Q: What surface of the target, ORF12L from Cyprinid herpesvirus 3, does this nanobody cover? Here are the sequences.

Target: MKLLVILGLGLCYLAVQAKPTRHSSCGETEYYETELQKCCQKCQPGTKFKSVCTKDSPTVCEACVAGSTYSATHNYYENCFSCDKCSGGRKVVKEQCTPTKNTVCGCQGDYEMKTVGGTNMCRKPKRS

Starting nanobody: EVQLVESGGGLVQAGGSLRLSCVASGIPVSSHYMAWYRQPPGNERDWVATIVTDYTSYADSVKGRFTVSRDNAKNTLYLQMNSLEPEDTATYYCWDSNSKIWGQGTLVTVSS

A: It covers a patch of short strands and loops, chiefly target residues K38 to T47 and P58 to E62, plus a loop around P99. Numbering is sequential along each chain, with no antibody scheme. Every structure here is computed, and each effect comes from a model's assessment of the interface, not from measurement.

Q: The starting nanobody is the first parent sequence. What does K to T at position 100 do? This CDR3 lysine rests against target V60.

A: The predicted effect is neutral. Threonine keeps the contact, so the long, charged side chain seems dispensable. The parent sequence stays.

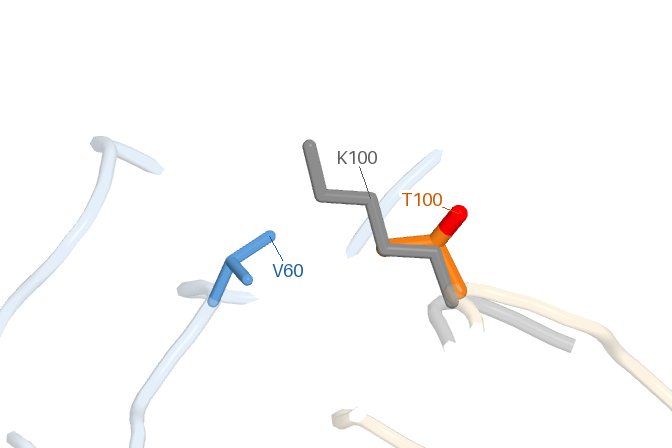
K to T at position 100 near target V60, with the old side chain gray, the new one orange and target residues blue. These views use one predicted model apiece and draw its polar contacts as dashes; a bond that most other predictions lack is treated as absent in the text.

Q: And Y to L at position 33, in CDR1, where tyrosine touches target Q44, T47 and C61?

A: This mutant is expected to be a stronger binder and becomes the parent sequence. Leucine meets target T47, C61 and E62, while binder W47 and S57 settle against target Q44, though some CDR2 contacts go. A smaller hydrophobic side chain may seat better here.

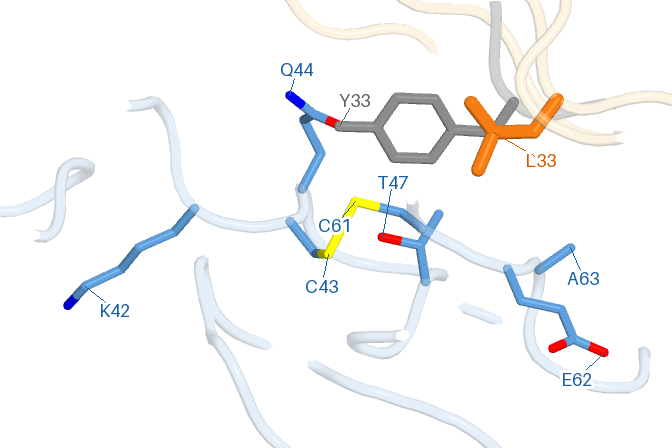
Y to L at position 33, with target Q44, T47, C61 and E62.

Q: What about T to E at position 53, a CDR2 residue that now only grazes target P99?

A: The predicted effect is negative. Glutamate merely brushes target A66, and the contacts offer no clear explanation.

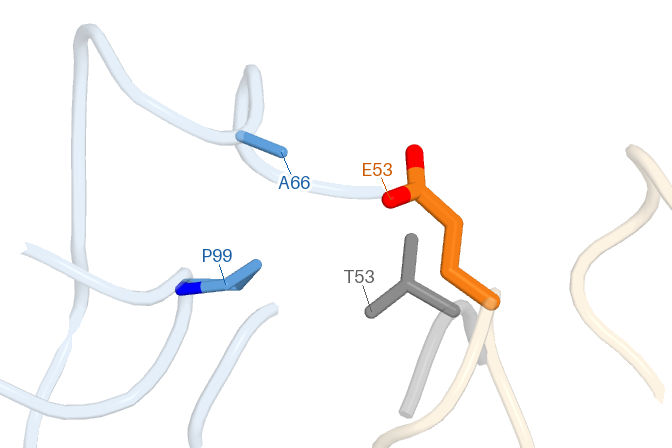
T to E at position 53, with target A66 and P99.

Q: Suppose L to F at position 33 comes with W to F at position 95. The leucine sits on target T47, C61 and E62, and the CDR3 tryptophan on P58.

A: The mutant is much less likely to bind, by the model, which cannot place it reliably. Either substitution could be responsible.

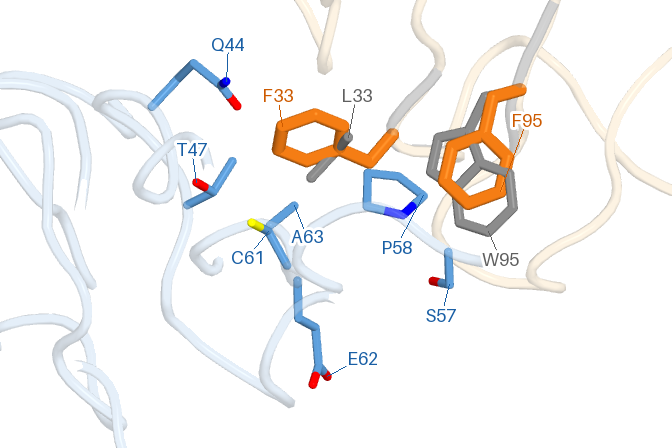
Phenylalanines at positions 33 and 95, overlaid on the parent's pose near target T47, P58 and C61.

Q: How about S to V at position 57 with S to N at position 97? The first serine touches target Q44, and the second hydrogen-bonds to the backbone of target C61.

A: The predicted effect is positive, and both substitutions enter the parent sequence. Valine covers target Q44 and P45, while asparagine keeps the backbone bond and also presses against C61. Binder Y55 gains a bond to the backbone of target G46. Closer packing probably helps, but the credit cannot be divided.

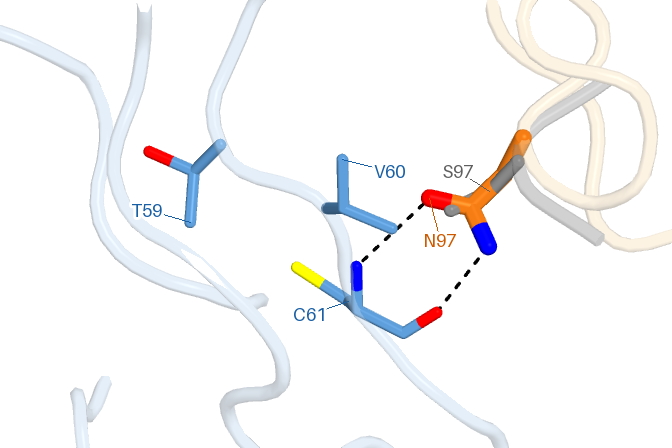
S to N at position 97, with target T59, V60 and C61.

Q: What of L to F at position 33 with Y to F at position 55? Leucine touches target T47, C61 and E62; the CDR2 tyrosine has that G46 bond and lies against target P99 and T100.

A: Predicted binding is about the same, so neither is kept. Both rings keep the packing, although the G46 bond goes and binder T50 loses target Q44. The tyrosine hydroxyl seems unnecessary. Position 33 accepts phenylalanine here, which casts suspicion on the earlier substitution at 95.

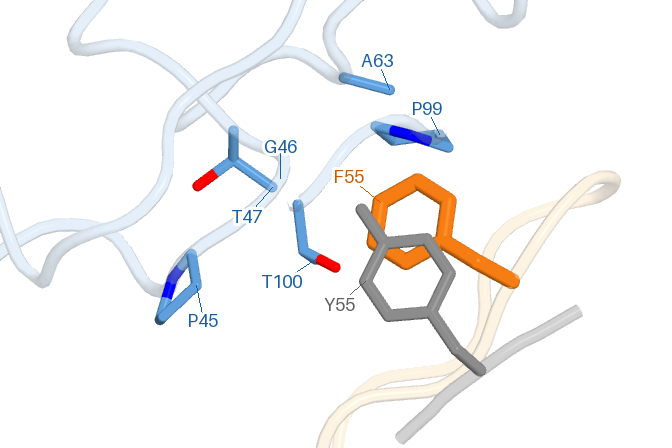
Y to F at position 55, with target G46, P99 and T100.

Q: And L to V at position 33 alone, changing the residue against target T47, C61 and E62?

A: A weaker binder is expected. Valine loses all three and only skims target A63, probably because it is too short.

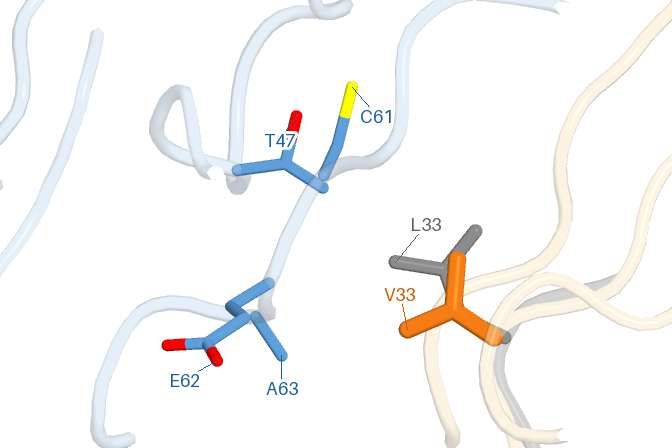
L to V at position 33, with target T47, C61, E62 and A63.

Q: Take L to D at position 33 and Y to R at position 55, whose present residues cover the target's C61 and P99 patches respectively.

A: The predicted effect is strongly negative, and no dependable pose emerges. Aspartate would put a negative charge near target E62, and arginine may suit its site poorly, but their effects cannot be separated.

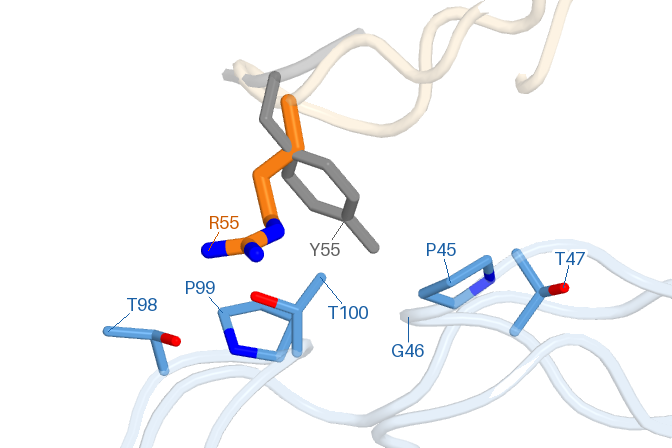
Y to R at position 55, overlaid on the parent's pose near target G46, P99 and T100.

Q: What about V to E at position 57 with N to L at position 97? Valine lies on target Q44 and P45, and asparagine bonds to the C61 backbone.

A: By the model, this mutant is far less likely to bind, and its placement is uncertain. Leucine's side chain cannot hydrogen-bond, and glutamate brings charge against a proline; either could be costly.

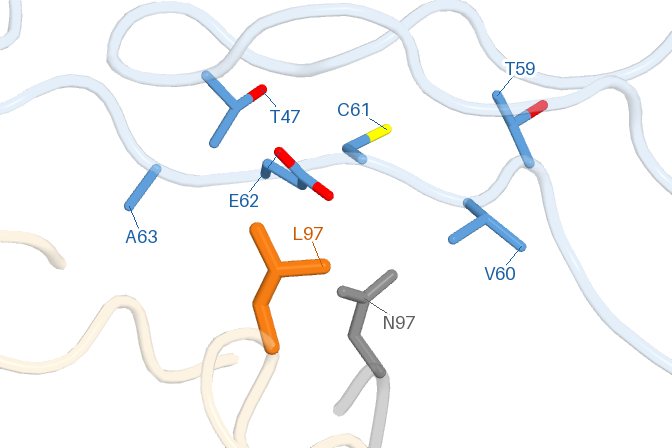
N to L at position 97, with target T59, V60 and C61.

Q: Consider L to V at position 33 with V to L at position 52. L33 packs around target C61, while V52, in CDR2, scarcely reaches target T47 and A63.

A: It is expected to be a much weaker binder. V33 again falls short, although L52 reaches target G46 and T47. The drop exceeds that with V33 alone, suggesting that extra bulk at 52 costs something despite those contacts.

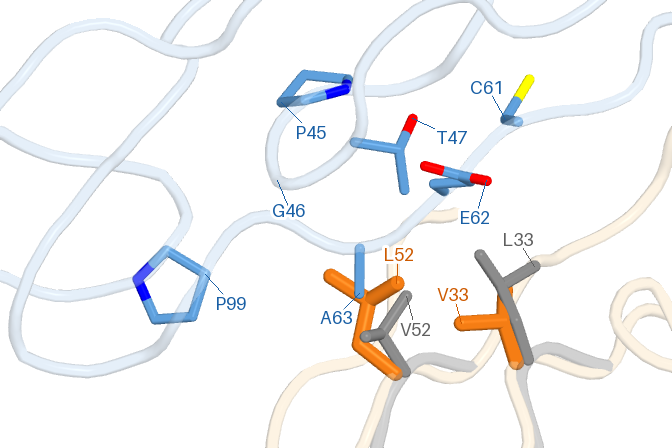
V to L at position 52 and L to V at position 33, with target G46, T47 and A63.

Q: And Y to E at position 55 with K to T at position 100? Tyrosine contacts target G46, P99 and T100, and lysine contacts V60.

A: The predicted effect is strongly positive, and this becomes the parent sequence. Glutamate hydrogen-bonds to target T98 and T100, including the T100 backbone, and binder V52 now fits against target G46 and P99. Binder T100 keeps V60. That substitution was neutral alone in the starting sequence, so glutamate is the likely cause: its carboxylate suits the loop's hydroxyl and backbone donors.

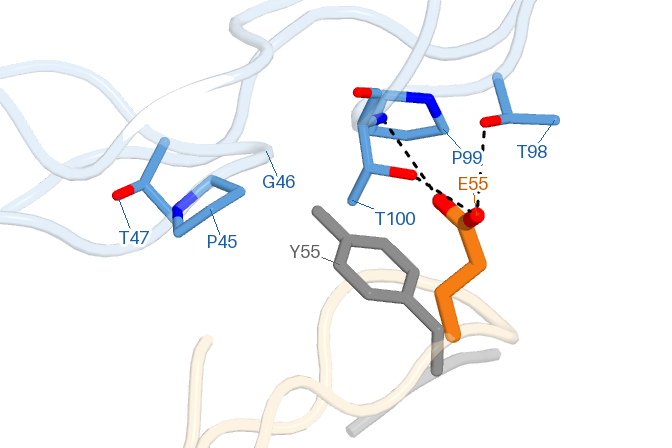
Y to E at position 55, with target T98, P99 and T100.

Q: How does L to A at position 33 fare with V to T at position 57? Leucine now spans target T47 and C61 to A63; valine covers Q44 and P45.

A: A far weaker binder is expected, with no trustworthy pose. Alanine is shorter even than the valine tried at 33, though added polarity at 57 may contribute.

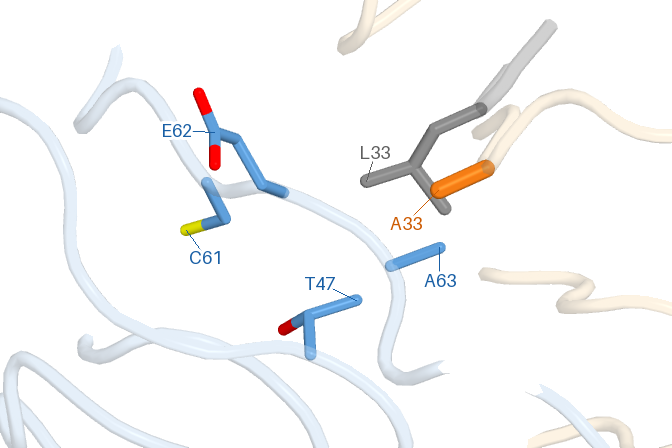
L to A at position 33, with target T47, C61, E62 and A63.

Q: What about V to A at position 52, the residue against target G46 and P99?

A: This single substitution has a large negative predicted effect. Alanine loses both contacts and hardly reaches target A63, and binder E55 stops packing against target T98. Valine probably fills a gap and steadies its neighbours.

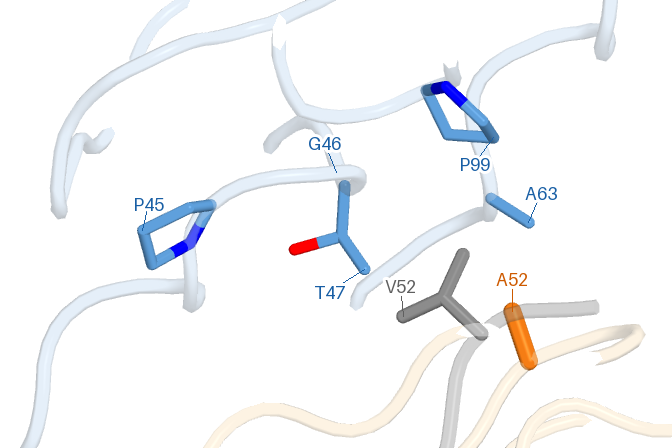
V to A at position 52, with target G46, A63 and P99.

Q: Suppose V to N at position 52, again at target G46 and P99, joins N to Q at position 97, at the C61 backbone.

A: The model finds binding much less likely and gives no reliable pose. Asparagine may be too polar for 52, or glutamine too long for the backbone bond.

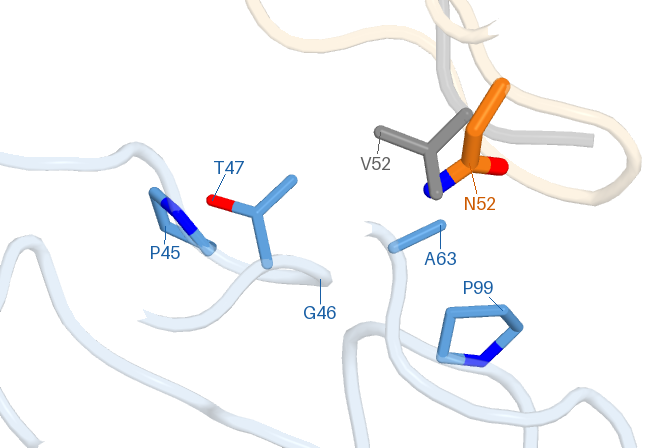
V to N at position 52, overlaid on the parent's pose near target G46 and P99.

Q: And V to T at position 52 with E to V at position 55? These residues supply the packing at target G46 and P99 and the bonds to target T98 and T100.

A: The predicted effect is negative. Threonine contacts target A63 instead, and V55 touches target P99 and T100 without hydrogen bonds. Losing those bonds plausibly matters, though neither substitution is isolated.

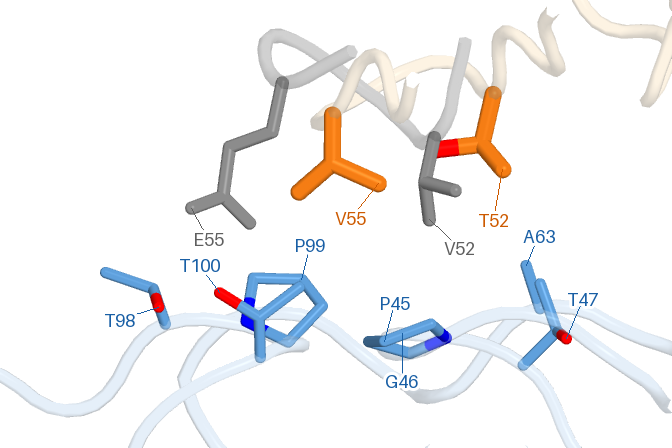
E to V at position 55 and V to T at position 52, with target A63, P99 and T100.

Q: What if E to V at position 55, the partner of target T98 and T100, accompanies L to Y at position 33, beside target T47 and C61 to A63?

A: That mutant is expected to be a much weaker binder. Tyrosine keeps only target T47 and C61, and valine only target T100. Binder T50 loses its bond to target Q44, and binder V52 its packing, so the larger ring may unsettle CDR2.

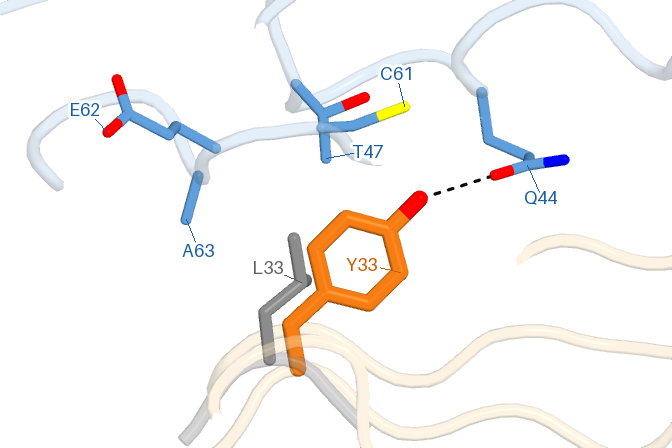
L to Y at position 33, with target Q44, T47 and C61.

Q: How about T to S at position 50 with W to F at position 95? The threonine bonds to target Q44, and the tryptophan leans on P58.

A: The predicted effect is strongly negative. Serine nearly loses Q44, while phenylalanine still touches P58. Both mutants with F95 fare badly, hinting that the larger ring matters, but each carries another substitution.

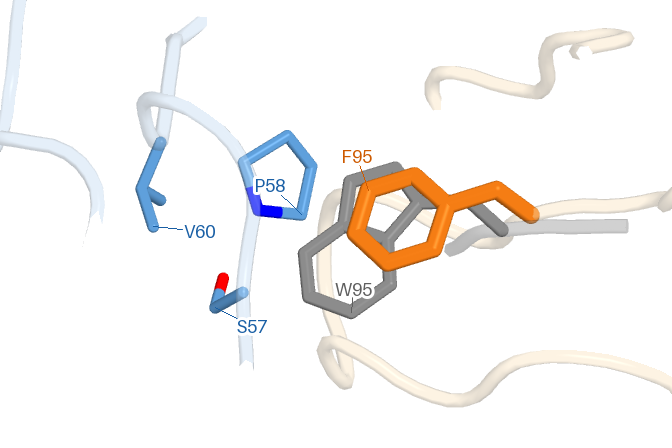
W to F at position 95, with target S57, P58 and V60.

Q: And L to Y at position 33 with N to Y at position 97? Both present residues contact target C61, the asparagine through a backbone bond.

A: By the model, it is far less likely to bind. The nanobody shifts: Y33 moves to target G46, A63 and P99, while Y97 bonds to Q44 and lies on T47, C61 and A63. The C61 backbone bond and binder T50's bond to Q44 vanish. Two large rings probably crowd this spot.

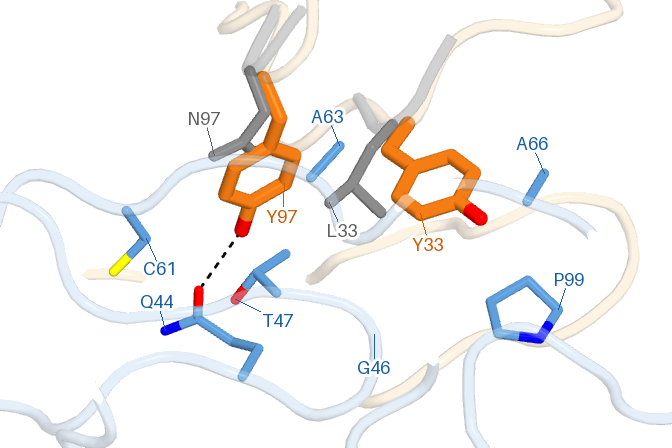
Tyrosines at positions 33 and 97 near target Q44, T47 and C61, with the parent overlaid on the new pose.

Q: Which design is best overall?

A: The parent sequence with L33, E55, V57, N97 and T100. It is expected to be a much stronger binder than the start, and its predicted interface is confident.

Final nanobody: EVQLVESGGGLVQAGGSLRLSCVASGIPVSSHLMAWYRQPPGNERDWVATIVTDETVYADSVKGRFTVSRDNAKNTLYLQMNSLEPEDTATYYCWDNNSTIWGQGTLVTVSS

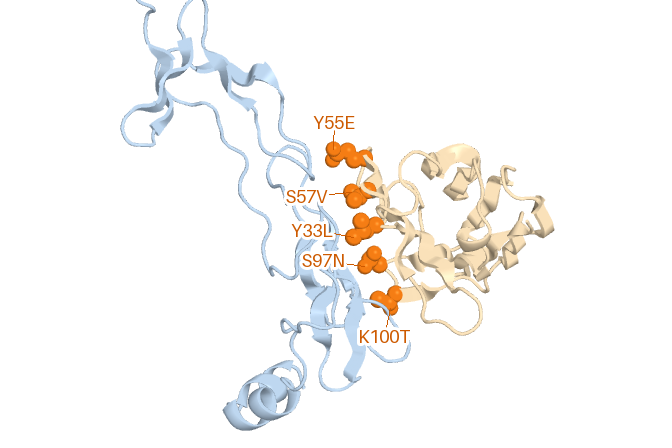
The final complex, with the target pale blue, the binder pale orange and side chains that differ from the start as orange spheres.

Q: What does this target want from a binder?

A: The predictions favor leucine at binder position 33, against target T47 and C61 to A63, with phenylalanine apparently tolerated. They favor valine at 52, against target G46 and P99, and glutamate at 55, bonding to target T98 and T100. Valine at 57, over target Q44 and P45, and asparagine at 97, on the C61 backbone, are supported as a pair.

Binder T50 on target Q44 and binder W95 on target P58 look worth keeping, while 100 accepts lysine or threonine. Framework contacts persist but are untested: binder E44's salt bridge to target K38, W47 on target Q41 and Q44, and Y37 and W102 on target P58.

The predictions argue against shortening 33 or 52, tyrosine at 33 and glutamate at 53. On the weaker evidence of paired substitutions, they also disfavor larger or polar residues at 52, arginine or valine at 55, glutamate or threonine at 57, and anything bulkier than asparagine at 97.